The surface this binder covers is mostly helical, with hydrophobic side chains bordered by charged ones, and extends onto neighbouring strands and loops. It belongs to a plant bHLH transcription factor ACT-like domain-containing protein from lamiids, possibly just one domain of it.

Target sequence: MHRRMAMHRKLQILRTLTKSKSVKKSSIIMDAFLYIYKLRLQVEAIQKEYQHLINHIQEVKVEKVGTGYLLVRITCKKGENLLVSILEAFEEMNLNVLQARVTSKHFFGMEAIVQADIDASILNQAIRKIIERQAEYN

The starting binder, a two-helix miniprotein of 63 residues: MSEKDDETSEEEEIIRLLKSIKKELDSNEKLKEYVKILKKLLEENNFEKLREVIEKFEKEDKQ

Predicted starting complex, target first:
């Protein structure tokens, strides 16, 4: 008897929470399953919107921060070989990476200080070409 | 299967549904707010703050 009353209270909470207009227990439970499915579809749609926003992010900033040093800041769509490609380009240009911070869960993000004798605009253009090649291979 | 066992199983199913709904609602609300902030920062070209927000979200979403 107490268990039946507790179940009916929880069933009523479920009915109210899901905005079910059903009266029968089995119908209220079915409405709850459909409500959960709808919520999951909404989460998936929001996740797709997030990916679209991330795919439109592109920042490449290279600035001189002292004689022989450049600050590199990159934010863009992630790519499987992007970090390796950037580091290979740095090595080819004889740049010494003094420190770097990298993140790649939902986007590629990099902040680095490099020792370089090249112009900041040259490095900026090289990085942009690497990012553009990665986007084409998407 | 007795009537008591059936009611216990049904109550457990209702509890499971309530927990699932709360989980999905929390995820939905968190993601909506996150996307809203990212849209604003992207429109403003505020990449420094954009990166900070993404990093904070990634920390909170860690298992």

Nothing here was measured in a laboratory: structures and outcomes alike are computed predictions. Each design is compared with the reference, the best design so far. All changes are to the binder, and target residues are identified as such.

## Positions 44 and 47

Q: Binder E44 has no steady target contact, and F47 rests against target I57 and E59. What do E44->N and F47->Y do?

A: The design ranks far worse. Y47 adds a hydrogen bond to the backbone of target Q58, but the binder shifts and loses salt bridges to target R4 and K25. The local contacts do not explain the shift.

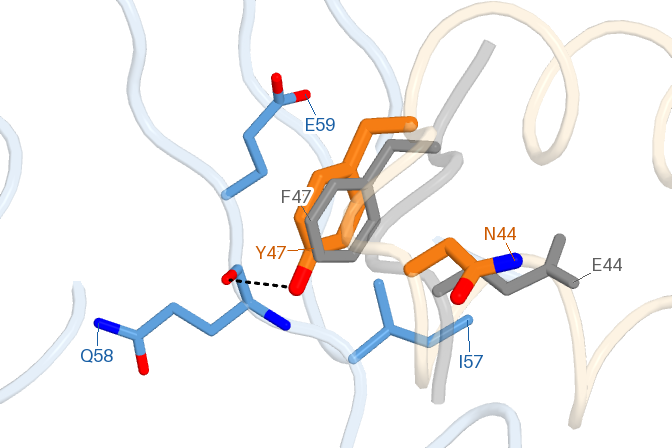
F47->Y and E44->N near target I57, Q58 and E59, with old side chains gray, new ones orange and target residues blue. Each close-up shows one of several predicted models, with close polar atoms joined by dashes; only those that persist from model to model count as bonds in the text.

## Positions 31, 50, 51 and 61

Q: Binder L31 touches target I46 and Q47, L50 touches target I57, R51 forms salt bridges with target E59 and E111, and D61 has no steady partner. How do L31->F, L50->F, R51->K and D61->E fare?

A: Far worse, with no reliable placement of the binder. Lysine keeps the charge but may not replace arginine's hydrogen bonds to target T75 and the I74 backbone. The added rings could also crowd the interface.

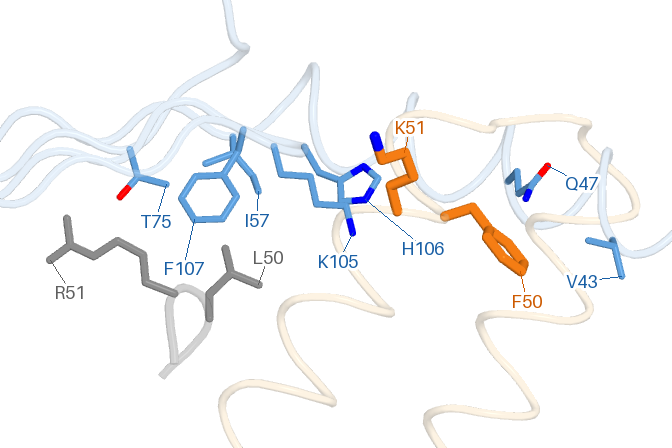
R51->K and L50->F, overlaid on the earlier pose, near target I57, T75 and F107.

## Positions 50 and 61

Q: What about L50->I, beside target I57, with D61->S, where the aspartate holds no steady contact?

A: This pair ranks far worse. I50 only grazes target I57, and the binder moves, breaking salt bridges to target R4 and K25 while forming others. So small a local difference does not account for the drop.

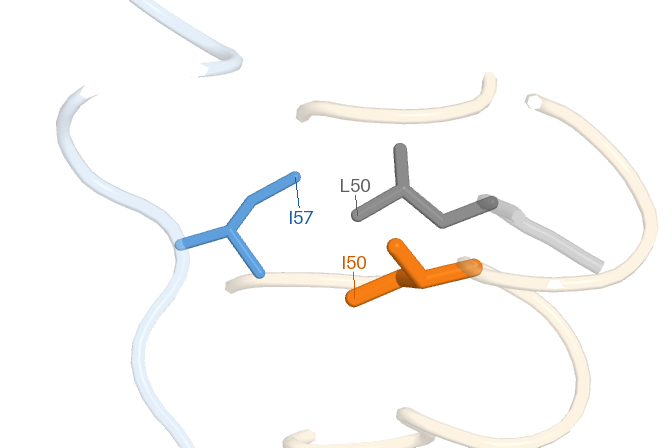
L50->I beside target I57.

## Positions 14 and 17

Q: Binder I14 sits against target K10, L11 and L14, and binder L17 against target L14 and F33. What follows from I14->M and L17->M?

A: The ranking is far worse, and the binder's position becomes uncertain. Methionine is hydrophobic too, but unbranched and more flexible, so this patch may depend on shape as well as greasiness.

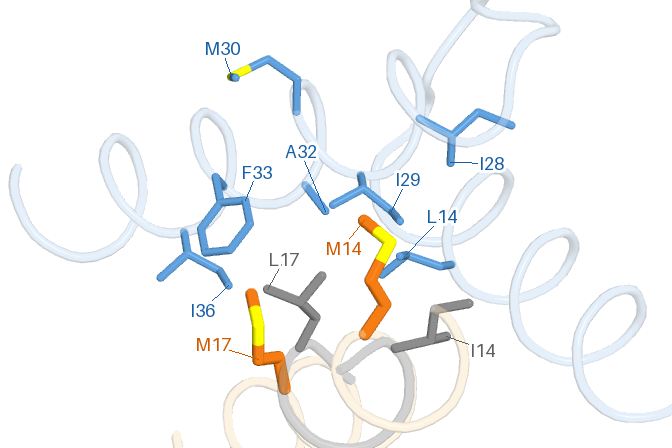
I14->M and L17->M, overlaid on the earlier pose, near target L14, I29 and F33.

## Positions 7, 24, 51 and 54

Q: Binder E7 pairs with target R4, E24 with target R40, and R51 with target E59 and E111. Binder I54 meets target I54 and F107. What happens with E7->K, E24->D, R51->H and I54->V?

A: The design ranks far worse and has no dependable pose. One charge is reversed and the other side chains shorten, so any of these changes could cost an interaction.

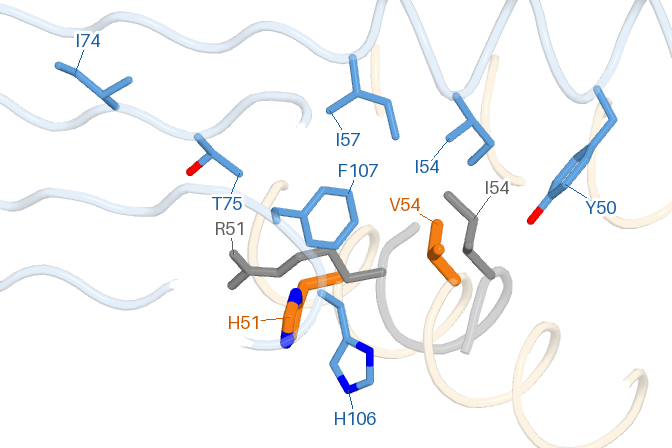
R51->H and I54->V near target I54, T75 and F107.

## Positions 10 and 17

Q: Binder E10 forms a salt bridge with target K25, and binder L17 touches target L14 and F33. How do the aromatic changes E10->F and L17->W rank?

A: They come out far worse. F10 reaches target I29 and F33, and W17 lies on target F33 and I36, in a shifted pose. The new hydrophobic contacts apparently do not make up for the original fit and lost charge pairing.

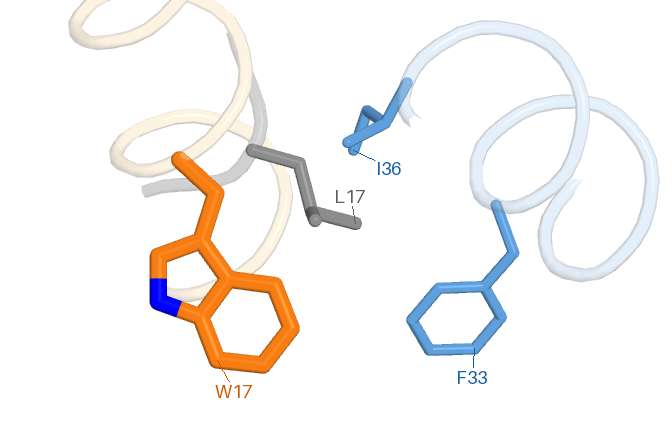
L17->W near target F33 and I36, with the old binder overlaid on the new pose.

## Positions 15 and 24

Q: Binder I15 leans on target K10, while E24 touches target L39 and pairs with R40. What is the effect of I15->L and E24->K?

A: The result ranks worse. The pose moves, L15 adds contact with target L14, and K24 lies against target V43. A lysine cannot pair with the positive target R40, which plausibly contributes.

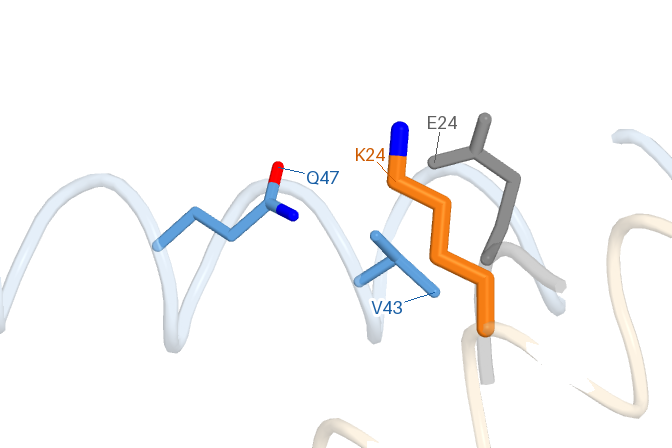
E24->K near target V43 and Q47, with the old binder overlaid on the new pose.

## Positions 31, 51, 58 and 61

Q: Binder L31 contacts target I46 and Q47, R51 bonds to the target's strands, E58 hydrogen-bonds to the backbone of target H106, and D61 lacks a steady partner. What comes of L31->I, R51->L, E58->I and D61->I?

A: A far worse ranking, with no trustworthy pose. Hydrocarbon side chains cannot supply the polar bonds of binder R51 and E58, a likely cost, though no single change is isolated.

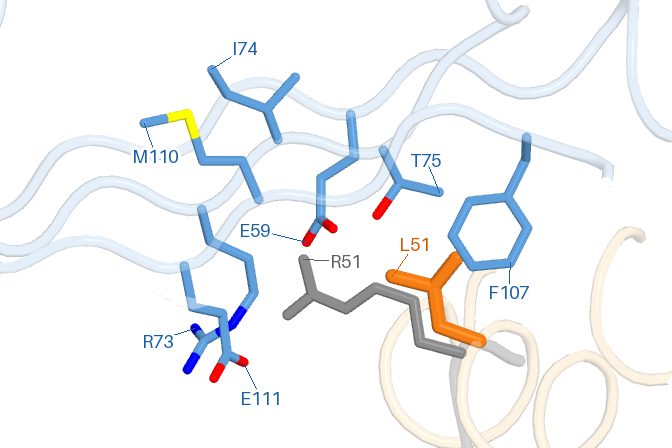
R51->L, overlaid on the earlier pose, near target E59, T75 and E111.

## Positions 24 and 42

Q: Binder E24 pairs with target R40, and L42 just brushes target L53 and I57. What do the shorter side chains of E24->D and L42->A bring?

A: This design ranks far worse, and the model cannot place it with confidence. Aspartate may fall short of target R40, or alanine may weaken the binder's own packing.

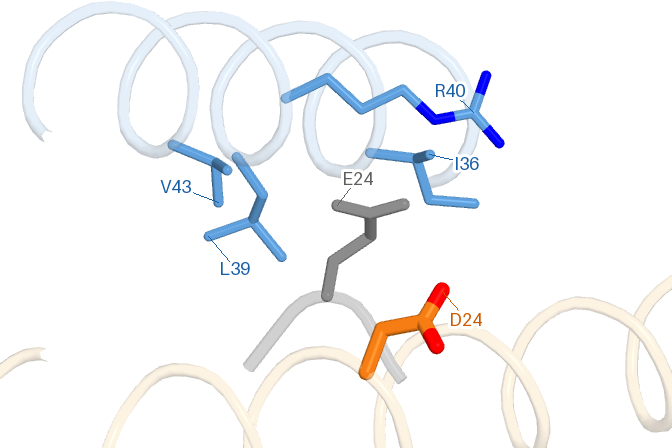
E24->D, overlaid on the earlier pose, near target L39 and R40.

## Positions 27, 39, 47 and 61

Q: Binder S27 grazes target V43, K39 meets target E49 and L53, F47 touches target I57 and E59, and D61 has no steady contact. How do S27->K, K39->R, F47->Y and D61->S fare?

A: Together they rank better, and this design becomes the reference. K27 lies along target V43, R39 keeps the salt bridge to target E49, and Y47 hydrogen-bonds to the target Q58 backbone. Binder E58 also gains a hydrogen bond to target Y50. These additions may help, but F47->Y and D61->S each appeared in a far worse design, so context seems to matter.

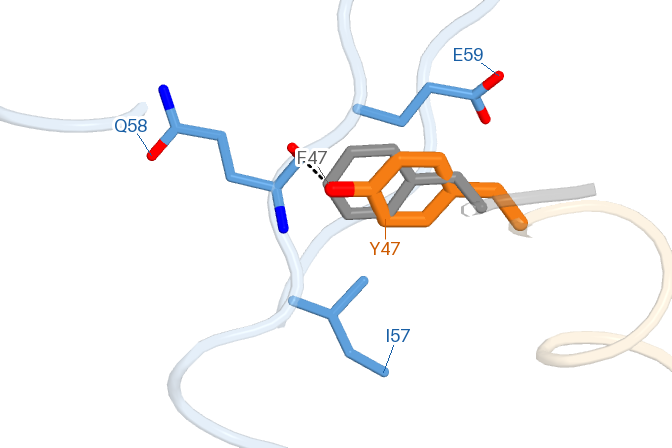
F47->Y near target I57, Q58 and E59.

## Positions 43 and 44

Q: Neither binder E43 nor E44 steadily touches the target. What do E43->S and E44->N do?

A: The design ranks better, and both changes enter the reference. The new residues make no steady target contact either, but binder R39 settles against target E49 and R51 hydrogen-bonds to the target I74 backbone. The effect is presumably indirect, perhaps through the turn between the binder's helices.

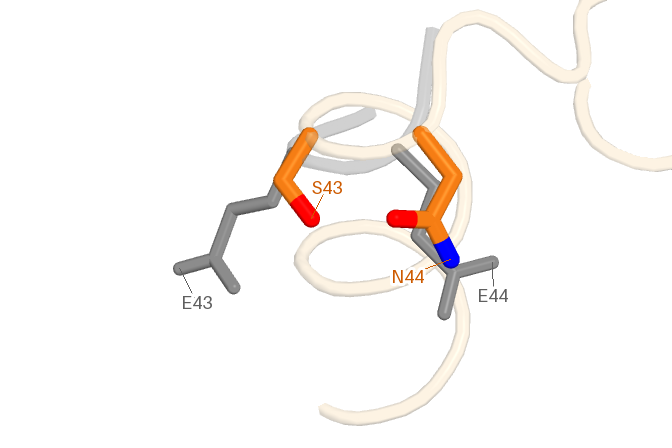
E43->S and E44->N, with no target residue close enough to draw.

## Positions 17, 42, 54 and 62

Q: Binder L17 touches target L14, I29 and F33, and binder I54 touches target I54 and F107. L42 skims target L53 and I57, and K62 skims target H106. What about L17->R, L42->I, I54->P and K62->E?

A: The set ranks far worse. In a shifted pose, I42 meets target L53 and I57, but R17 sits near the like-charged target R40, and P54 and E62 have no steady contact. Charging a hydrophobic position and putting proline in a helix are both likely costs.

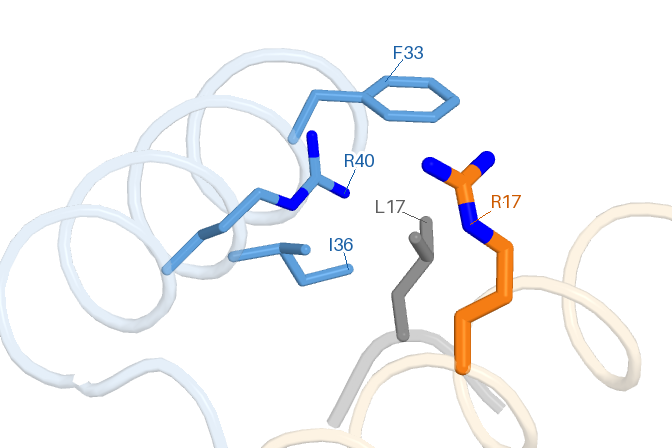
L17->R near target F33, I36 and R40, with the old binder overlaid on the new pose.

## Positions 18, 21, 48 and 58

Q: Binder L18 touches target L14, I21 touches target Y35 and I36, E48 pairs with target R73, and E58 hydrogen-bonds to target Y50. How do L18->Y, I21->Q, E48->G and E58->K rank?

A: Far worse than the reference. The binder shifts, Y18 reaching target Y35 and L39 and Q21 reaching target R40. The salt bridge to target R73 and hydrogen bond to target Y50 vanish, and glutamine probably suits this greasy stretch less than isoleucine.

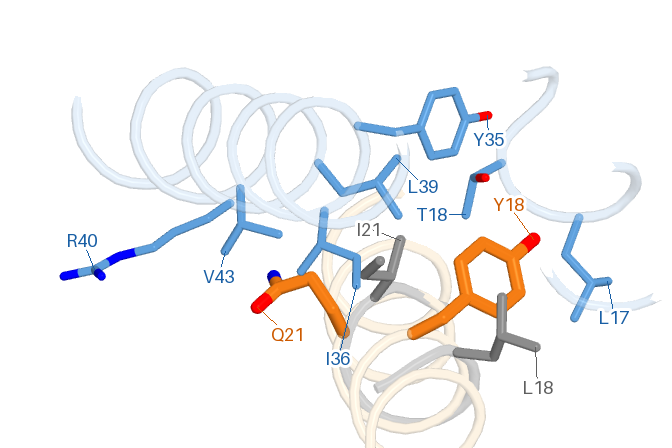
I21->Q and L18->Y near target Y35, I36 and L39, with the old binder overlaid on the new pose.

## Positions 26 and 29

Q: Binder D26 and E29 have no steady target partners. What follows from D26->E and E29->S?

A: The ranking stays about level, and the reference stands. Neither new residue engages the target, which probably explains the tolerance.

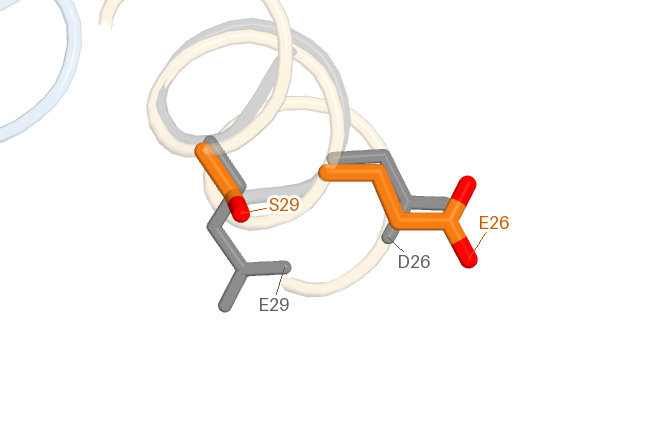
D26->E and E29->S, with no target residue close enough to draw.

## Positions 5 and 12

Q: Binder D5 and E12 also lack steady contacts. What happens with D5->E and E12->D?

A: The design ranks about the same and is not kept. Binder E3 gains a salt bridge to target R4, but the changed residues keep their charge and still have no partners, so little difference is expected.

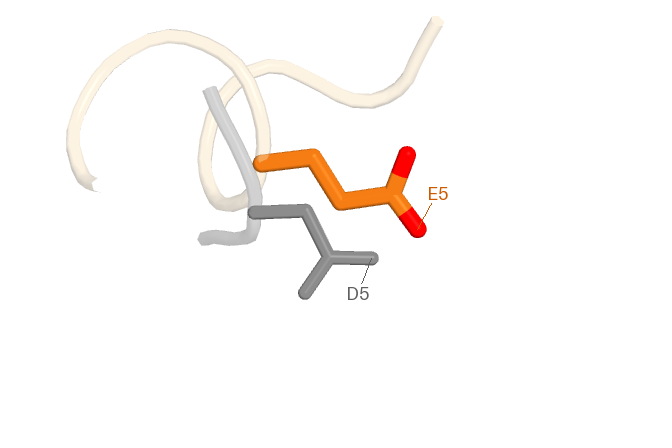
D5->E, with no target residue close enough to draw.

## Positions 18 and 58

Q: Binder L18 rests on target L14, and E58 touches target H106 and hydrogen-bonds to Y50. What do L18->R and E58->K bring?

A: They rank worse. R18 touches target I13 instead, and K58 keeps target H106 but loses Y50. Both a charge beside hydrophobic residues and the missing hydrogen bond may count against the design.

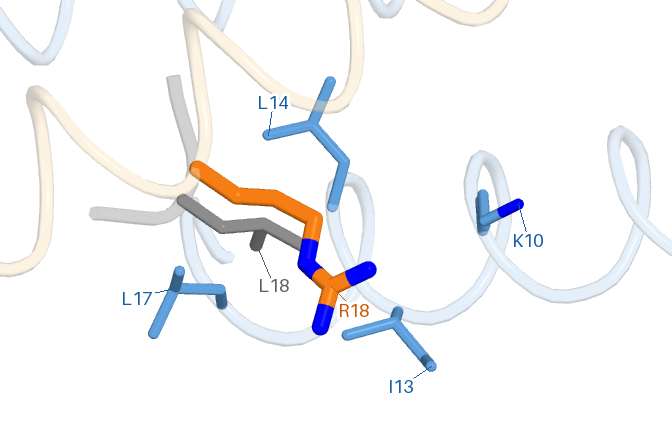
L18->R near target K10, I13, L14 and L17.

## Positions 13, 28, 48 and 58

Q: Binder E13 brushes target I29 and F33, N28 hydrogen-bonds to target Q42, E48 pairs with target R73, and E58 bonds to target Y50. How do E13->L, N28->L, E48->D and E58->K fare?

A: The combination ranks worse. L13 lies against target I29 and F33, and L28 against target Q42 and V43, but D48 scarcely reaches target R73 and K58 loses target Y50. The lost polar bonds seem to outweigh the added packing.

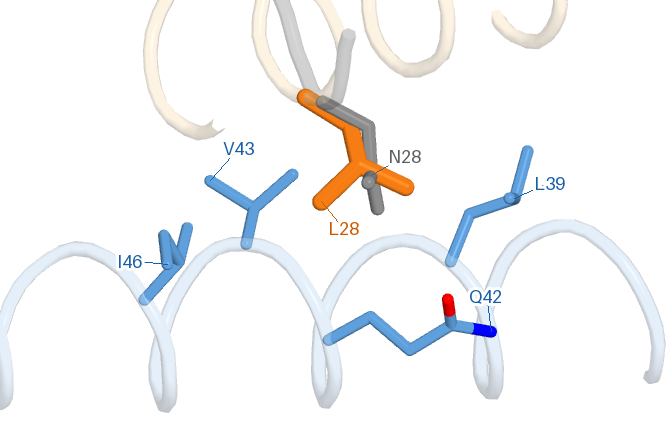
N28->L near target L39, Q42, V43 and I46.

## Positions 20 and 50

Q: Binder S20 touches target I36, and L50 touches target I57. What is the effect of S20->T and L50->I?

A: This design ranks better and takes over as the reference. T20 stays on target I36, I50 has no steady contact, and binder T8 and N28 gain hydrogen bonds to target R3 and the L39 backbone. Threonine's extra methyl may suit target I36, but neither change is isolated, and L50->I earlier belonged to a far worse design.

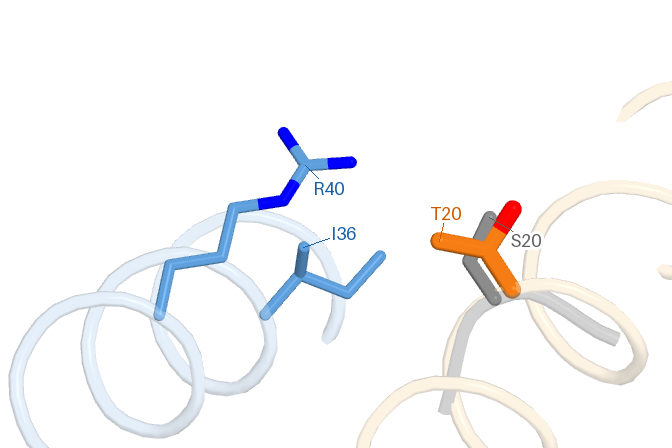
S20->T near target I36 and R40.

## Positions 28 and 55

Q: Binder N28 hydrogen-bonds to target Q42 and the L39 backbone, and E55 to target H106. What comes of N28->H and E55->Y?

A: The pair ranks far worse. H28 touches target L39, Q42 and V43, and Y55 touches target F107, but those hydrogen bonds are gone. Again, packing appears a poor substitute for them.

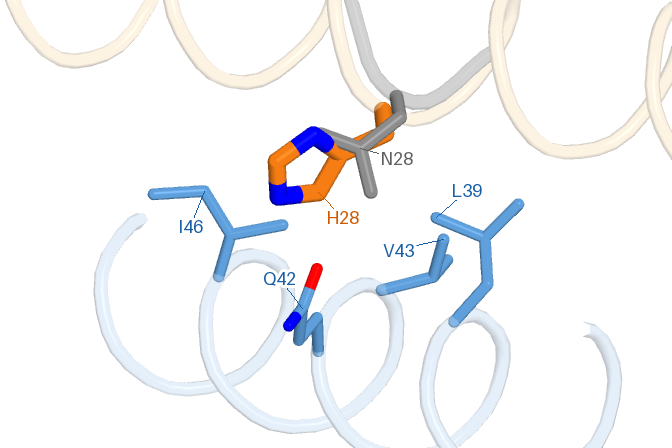
N28->H near target L39, Q42, V43 and I46.

## The resulting design

The best design carries S20->T, S27->K, K39->R, E43->S, E44->N, F47->Y, L50->I and D61->S. It ranks far better than the start, and its interface is predicted with confidence.

Final sequence: MSEKDDETSEEEEIIRLLKTIKKELDKNEKLKEYVKILRKLLSNNNYEKIREVIEKFEKESKQ

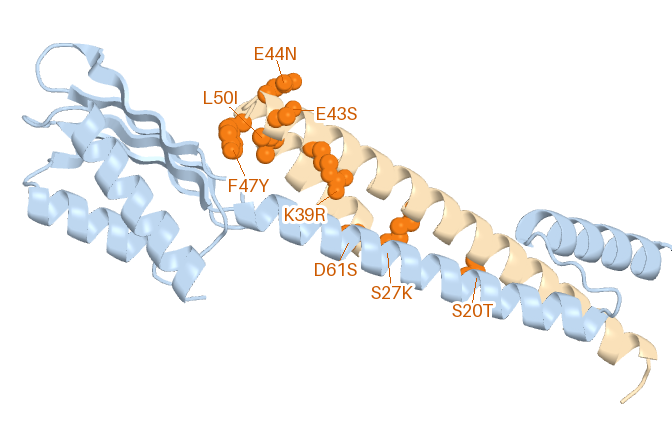
The final complex, with the target pale blue, the binder pale orange and side chains that differ from the start as orange spheres.

## What the target wants

The predictions favor branched hydrophobic residues at binder positions 14, 17, 18 and 21, facing the patch around target L11, L14, F33 and I36, and at binder 54, against target I54 and F107. Around these they favor glutamates at binder 7, 10, 24 and 48 for target R4, K25, R40 and R73, and a positive residue at binder 39 for target E49. Binder R51 reaches target I74, T75 and E111, while binder N28, Y47, E55 and E58 supply hydrogen bonds.

Because changes came in groups, these preferences are inferences. The predictions argue against replacing binder R51, shortening or reversing the glutamates, putting charges or large rings at binder 17 and 18, and trading hydrogen bonds for packing alone. Binder positions 5, 12, 26 and 29 appear to tolerate modest polar changes.